Fitting a nanobody to a Microbacterium phosphatase

A leucine on one of the target's helices offers a greasy foothold in a site otherwise rich in charged side chains. The target is a low molecular weight phosphatase family protein from Microbacterium, possibly just one domain of it, and the binder is a nanobody. Every statement about binding is inferred from computed structures, with nothing measured.

Target sequence: MLKIMTVCTGNICRSPLAEVLLRARLKGSPIEVVSRGTHALVDRPMTAETLERAILHGADRDVSLAHRGALLREDDLRDVDLVLAMTREHRAHVVDLAPPKVRSAFTLLEFARLARVVSDEELESAAADVRGGKHRYALMRDHLAALRGELGPLSRAAEYDVPDPYRRGDDAYDRASELLVPAVDAVTRVMRLAVSRTRA

Starting nanobody: QVQLQESGGGLVQAGGSLRLSCAGSGRTSSIYAMAWFRQAPGKEREFVSSINVEDDSTVYRDSVKGRFTIARDNAANAVYLQMNSLKPEDTAVYYCAAAGNGSSRIYWGQGTQVTVSS

The two are predicted to dock like this:
Amino acid sequence: MLKIMTVCTGNICRSPLAEVLLRARLKGSPIEVVSRGTHALVDRPMTAETLERAILHGADRDVSLAHRGALLREDDLRDVDLVLAMTREHRAHVVDLAPPKVRSAFTLLEFARLARVVSDEELESAAADVRGGKHRYALMRDHLAALRGELGPLSRAAEYDVPDPYRRGDDAYDRASELLVPAVDAVTRVMRLAVSRTRA
Amino acid sequence: QVQLQESGGGLVQAGGSLRLSCAGSGRTSSIYAMAWFRQAPGKEREFVSSINVEDDSTVYRDSVKGRFTIARDNAANAVYLQMNSLKPEDTAVYYCAAAGNGSSRIYWGQGTQVTVSS
């Protein structure tokens, strides 16, 4: 089973929002989604503003209410196929904890940018004649990673990082969501393509 | 842009009923979810109920299940909250909210006061 982990600092705003939206978008797929914080507010629920956005953007209410902040530990990364860090600093923390994950860790916004410049046909061609969602995903991931060199580096932090909305009011949560929600949709598209041929 | 206007609030005795309305105007064709939230003085804003406009699925806060009903008018991009068996703890300002494609921001109404006297 493919496993995705989203990572932010406190694990009460950005990473749980991404987690529960991915769960909702990927419902019925053989894909597990979890989230962790680099400096988590352990056992704290989502903030009210996070829960509002989760529900209105289609996440399951009960799943969202059940969320509790959890600290990222090295052992949590062992079986993770894709890490989606909310910022470059979060990605760096993941790679420091588990250097072998360097190929599996992206910022959410960078992964989404790479996904948007490739067609479904290109992704399917990268995974042609391969069965198994993990193997198909890994080939699609490697194709996207190769494009990173072709597209060049992004010039601004906002093109990599979802800003931290904690204690900054509704406008900050809206700015974070405007980046995060479409990026989740881009991830969903790739992951659905990866698992779509496992049955046929 | 979406603008939301609530109506139907007021003072009611415990056990009574109210029906809140929320009308959307502006770029309403992009709305895919509408919801009611409420905020009592000194408390955080909390979820009450939502409806998905694509499949009409509904969600309720546990404390209002069986007492409150959310529904929408497809033609008007309006949402209603029928509130029955009201309790003093339901006293709050009730806000209509909407989520739309394209912006991913939440649009909020200005709120309508509901007061339930014992």

Numbering runs sequentially along each chain rather than following an antibody scheme, and residues belong to the nanobody unless marked as the target's. Initially, framework F37 and CDR3 residues A99 and I106 gather around that leucine, target L56. Y32 and the backbone of S104 hydrogen-bond to target H57. R45 forms salt bridges with target E52 and D170, and R105 with target D171 and D174. Each candidate is built on and compared with the baseline, the best design so far.

1. A99N + S104T, both in CDR3, makes predicted binding much weaker. A99 had rested against target L56, and S104 against target E178 and V181, but now no reliable pose emerges. A polar amide beside leucine or a branched side chain at 104 could be responsible; the pair cannot be separated.

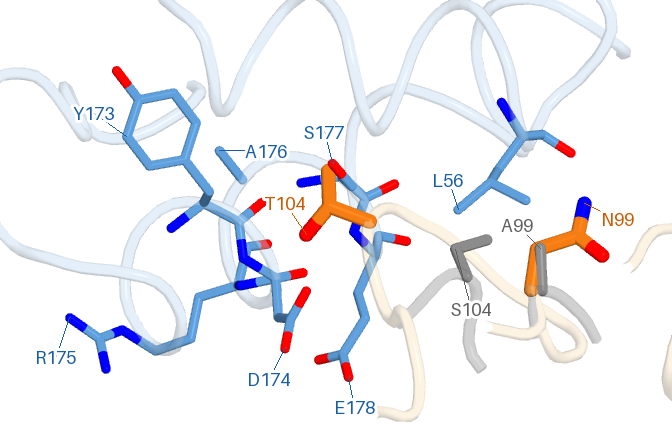
A99N + S104T laid onto the earlier pose near target L56 and E178, with old side chains gray, new ones orange and target residues blue. These views use one predicted model apiece and draw its polar contacts as dashes; only those that persist from model to model count as bonds in the text.

2. A35L + R105N comes out far behind in the prediction, with no dependable placement. A35, in CDR1, only grazed target L56, and leucine demands more room there. Neutral asparagine also cannot replace the salt bridges from R105 to target D171 and D174. Either change could matter.

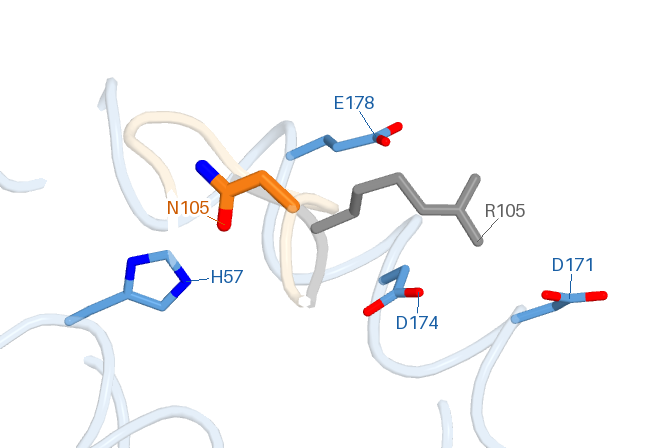
R105N laid onto the earlier pose, with target H57, D171, D174 and E178.

3. With A33V in CDR1, predicted affinity falls sharply. Alanine brushed target L56, and the valine variant finds no convincing pose. Valine suits leucine chemically, so these particular surroundings may lack space for it.

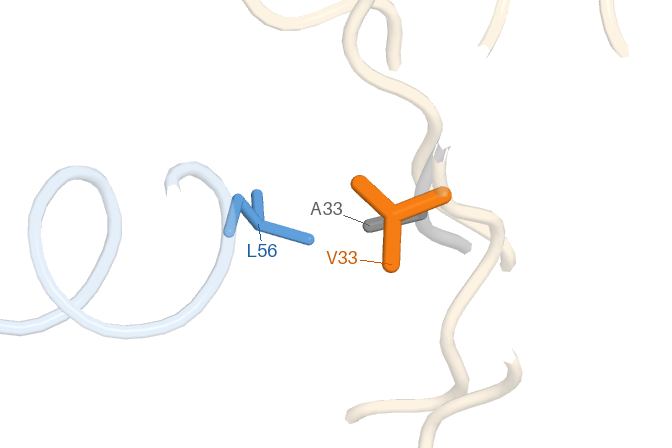
A33V beside target L56.

4. S103T + S104G, in CDR3, makes the modelled interaction stronger and becomes the baseline. Like the serine before it, T103 meets the target only lightly. G104 gives up contact with target E178 and V181, but its backbone now hydrogen-bonds to target S177 as well as H57. R105 trades target D171 and D174 for a salt bridge with E178. Glycine may let the loop settle closer, though neither change is tested alone.

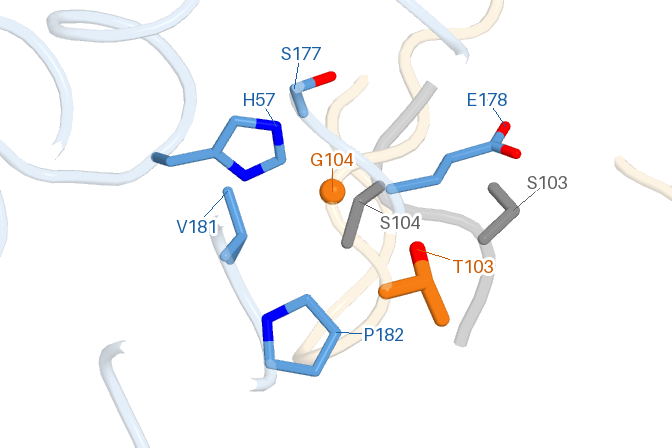
S103T + S104G with target H57, S177, E178, V181 and P182.

5. G102I leaves predicted binding far weaker. This CDR3 glycine skimmed target P182 and D185, and with isoleucine the complex is no longer placed reliably. The loop may need glycine's flexibility or its small size.

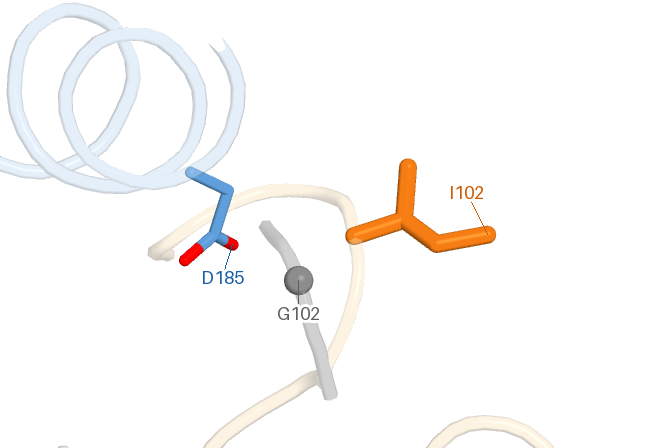
G102I near target D185.

6. For A99S + G104L, the modelled interaction gets much weaker, and the pose is uncertain. Serine puts a hydroxyl where alanine met target L56, while leucine adds bulk where the backbone bonded to target H57 and S177. The result cannot be assigned to either alone.

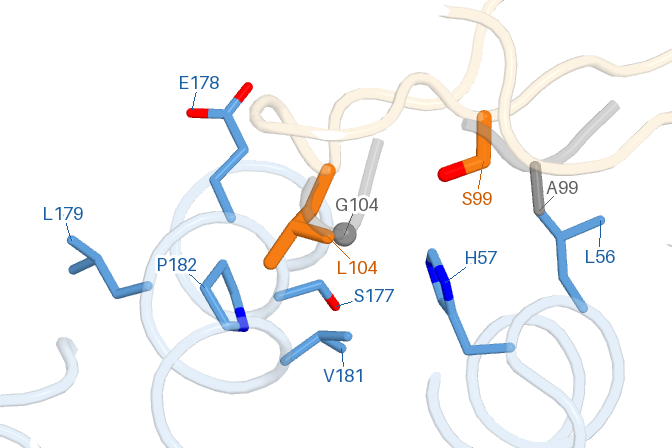
A99S + G104L with target L56, H57, S177 and E178.

7. A99L sends predicted affinity steeply down. Alanine's contact with target L56 gives way to an unresolved pose. Since leucine keeps the position hydrophobic, size is the likelier problem.

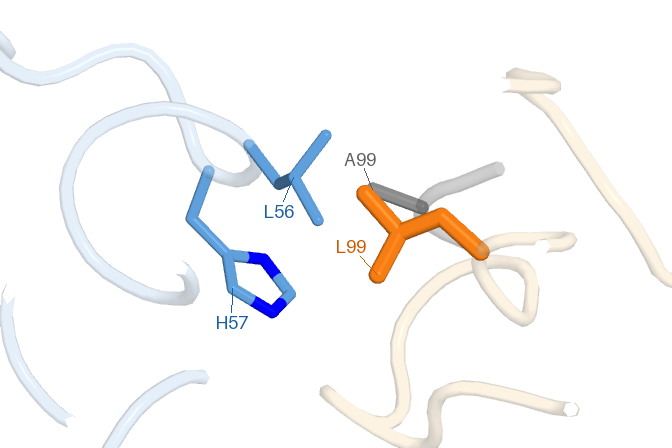
A99L beside target L56 and H57.

8. T103F + I106T comes out behind in the prediction. F103 remains peripheral, and the smaller, more polar T106 keeps target L56 but loses target R53. New contacts from A97, A99 and W108 do not compensate. Thinner hydrophobic coverage at 106 is a plausible cause, though F103 may contribute.

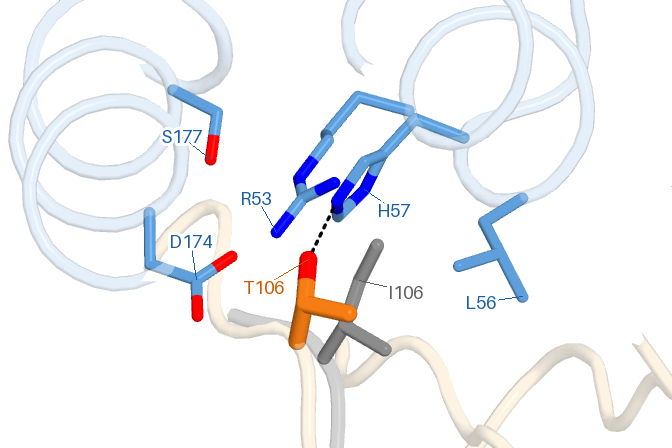
I106T among target R53, L56, H57, D174 and S177.

9. Y32H, in CDR1, leaves predicted binding about level, so the baseline stays. Tyrosine lay against target H57 and G58. Histidine keeps the first contact and hydrogen-bonds to the backbone of target L56, apparently an even trade.

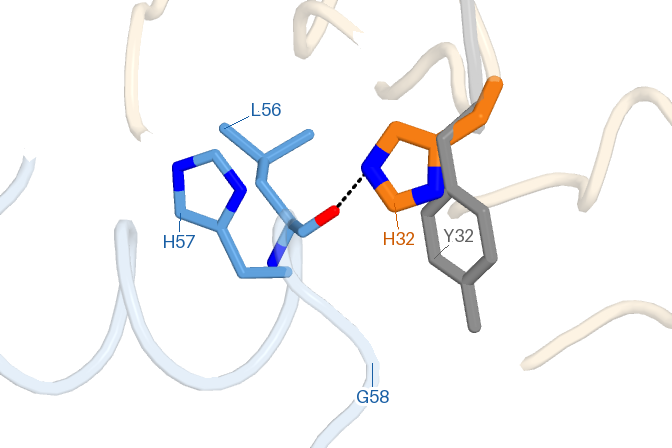
Y32H with target L56, H57 and G58.

10. With R105N alone, predicted affinity falls a long way. Arginine lay along target E178 and formed a salt bridge with it, whereas asparagine only grazes target H57 and E178. This acidic stretch appears to favor a long, positive side chain.

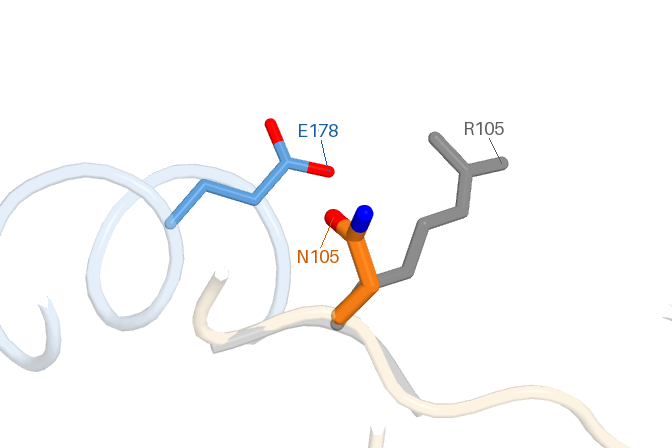
R105N beside target E178.

11. G104L alone comes out far behind in the prediction. Glycine's backbone bonds to target H57 and S177 are replaced by no trustworthy pose, suggesting that bulk prevents a close approach. This change could account for candidate 6 without any harm from serine.

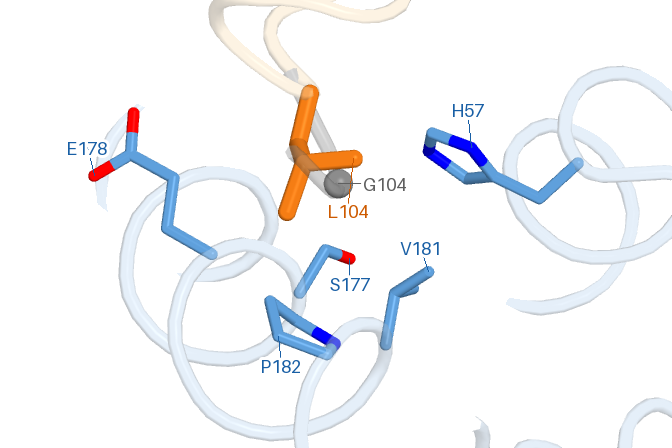
G104L with target H57, S177, E178, V181 and P182.

12. A99R makes the modelled interaction much weaker, with no settled placement. A long, charged side chain replaces the methyl group against target L56. As with leucine, crowding is a reasonable inference.

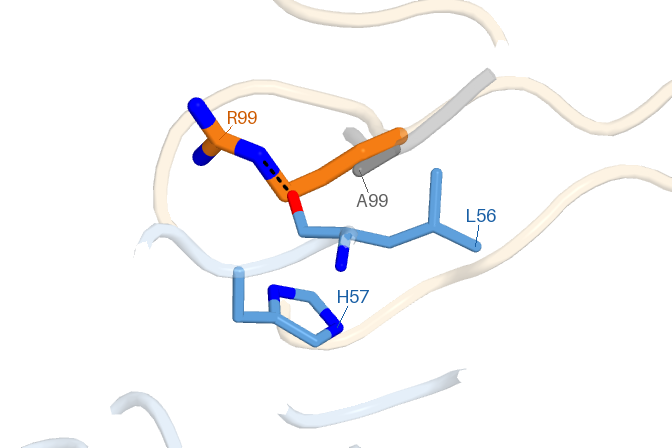
A99R near target L56 and H57.

13. After A97D in CDR3, predicted binding is far weaker. Alanine lightly met target L56, but aspartate contacts and hydrogen-bonds to target H39 in a different pose. Burying a charge beside the leucine is probably costly, and a new bond elsewhere need not signal progress.

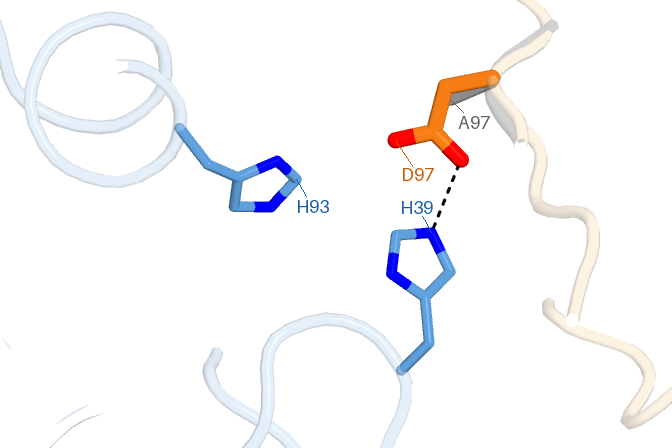
A97D with target H39 and H93, the old binder laid onto the new pose.

14. Y32F holds predicted affinity roughly steady and is not kept. The ring still rests on target H57 and G58, although the G104 backbone bond to target H57 disappears. The tyrosine hydroxyl seems dispensable.

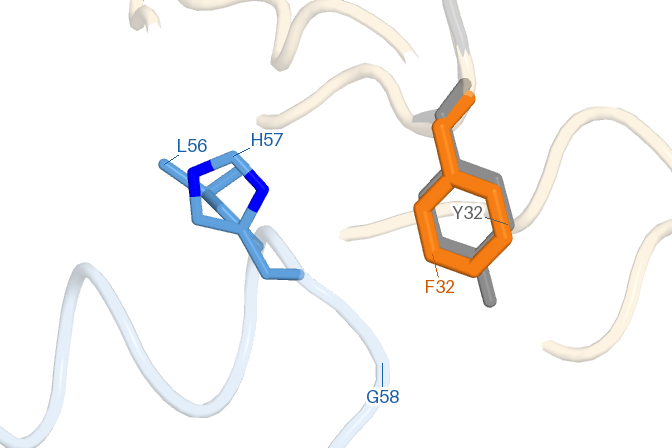
Y32F with target L56, H57 and G58.

15. With A99G, the modelled interaction gets stronger, and the change is carried forward. Glycine only skims target L56 and H57, while A97 now sits firmly against that leucine. Removing the methyl group may let neighbors close in, consistent with the poor predictions for larger residues here.

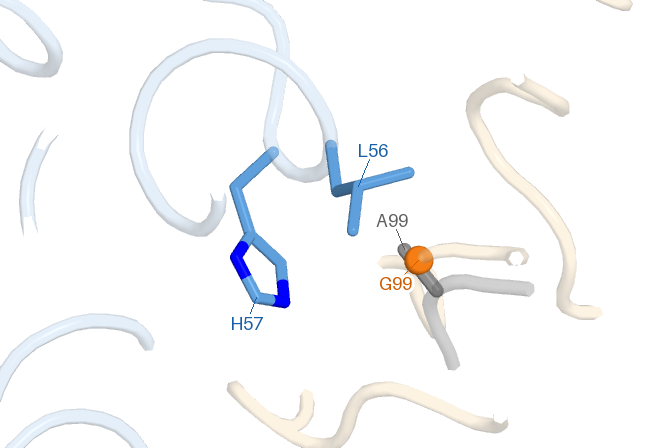
A99G beside target L56 and H57.

16. Y32R + M34T, both in CDR1, comes out ahead in the prediction and becomes the baseline. R32 keeps contact with target H57, leaves G58 and forms a salt bridge with target D185, despite lying against the like-charged target R25. Position 34 has no steady contact before or after. I106 gains target H57, while G104 loses its bond to target S177. The salt bridge may help, but an internal effect of T34 remains possible.

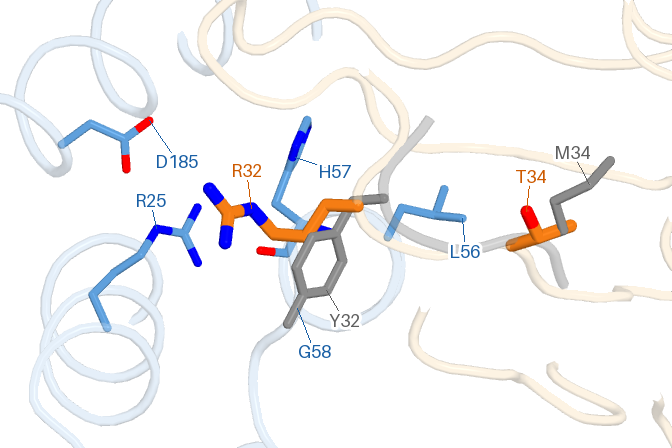
Y32R + M34T with target R25, L56, H57, G58 and D185.

17. With A33V on this baseline, predicted affinity rises, and the change is kept. Valine rests on target L56, as alanine did by this stage, and the G100 backbone gains hydrogen bonds to target H57 and the backbone of target L56. The same change fared badly in candidate 3. Intervening changes, perhaps A99G, may have made room for it.

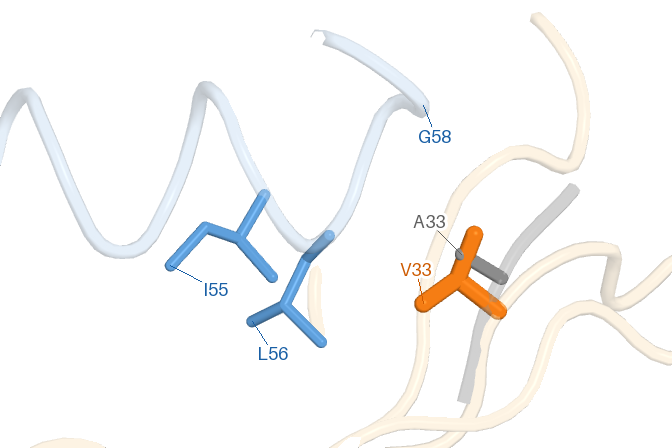
A33V with target I55, L56 and G58.

18. A35V leaves the modelled interaction essentially unchanged and is not adopted. Valine turns a glancing touch on target L56 into a fuller contact, but W108 loses target E52. The two effects may cancel.

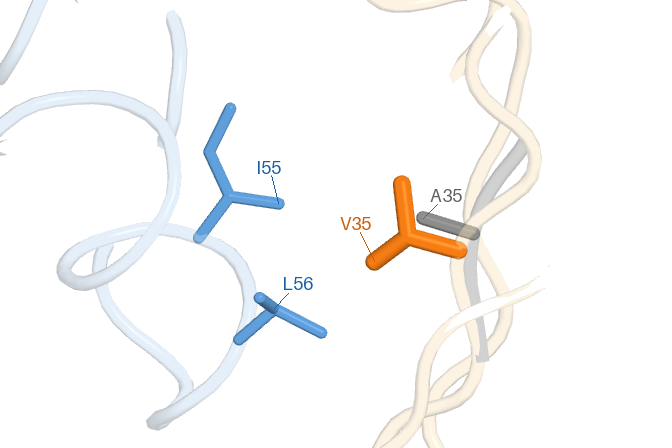
A35V beside target I55 and L56.

The best design is candidate 17, carrying Y32R + A33V + M34T + A99G + S103T + S104G. Its predicted binding is far stronger than that of the start, and its interface is modelled with confidence.

Final nanobody: QVQLQESGGGLVQAGGSLRLSCAGSGRTSSIRVTAWFRQAPGKEREFVSSINVEDDSTVYRDSVKGRFTIARDNAANAVYLQMNSLKPEDTAVYYCAAGGNGTGRIYWGQGTQVTVSS

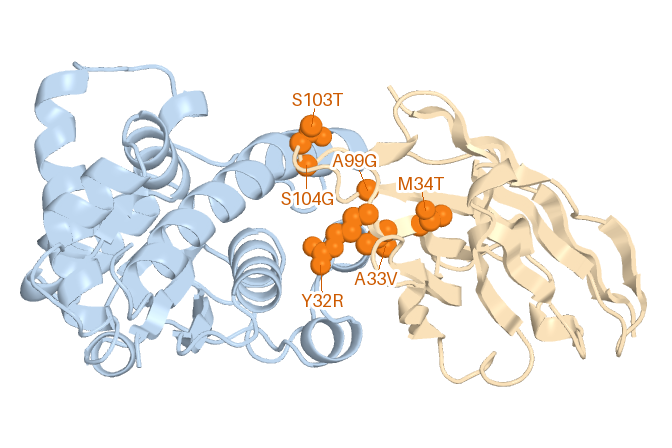
The whole final complex, with the target pale blue, the binder pale orange and side chains that differ from the start as orange spheres.

The predictions favor a close hydrophobic enclosure for target L56, built from V33, F37, A97 and I106. They favor glycine at 99, 102 and 104, which probably lets CDR3 approach closely enough for the backbones of G100 and G104 to bond with target H57. Arginine suits the acidic parts of the site, with R45 pairing with target E52 and D170, and R105 lying against target E178. Framework contacts persist from F47 to target I55 and R61, and from W108 to target E52, though neither position is varied. Position 32 is more permissive, and its salt bridge is not among the final contacts.

The predictions disfavor bulk at 99, 102 and 104, a negative charge at 97, and replacing R105 with a short neutral residue. Extra hydrophobic volume beside target L56 is favored only where the surrounding loops appear to leave room.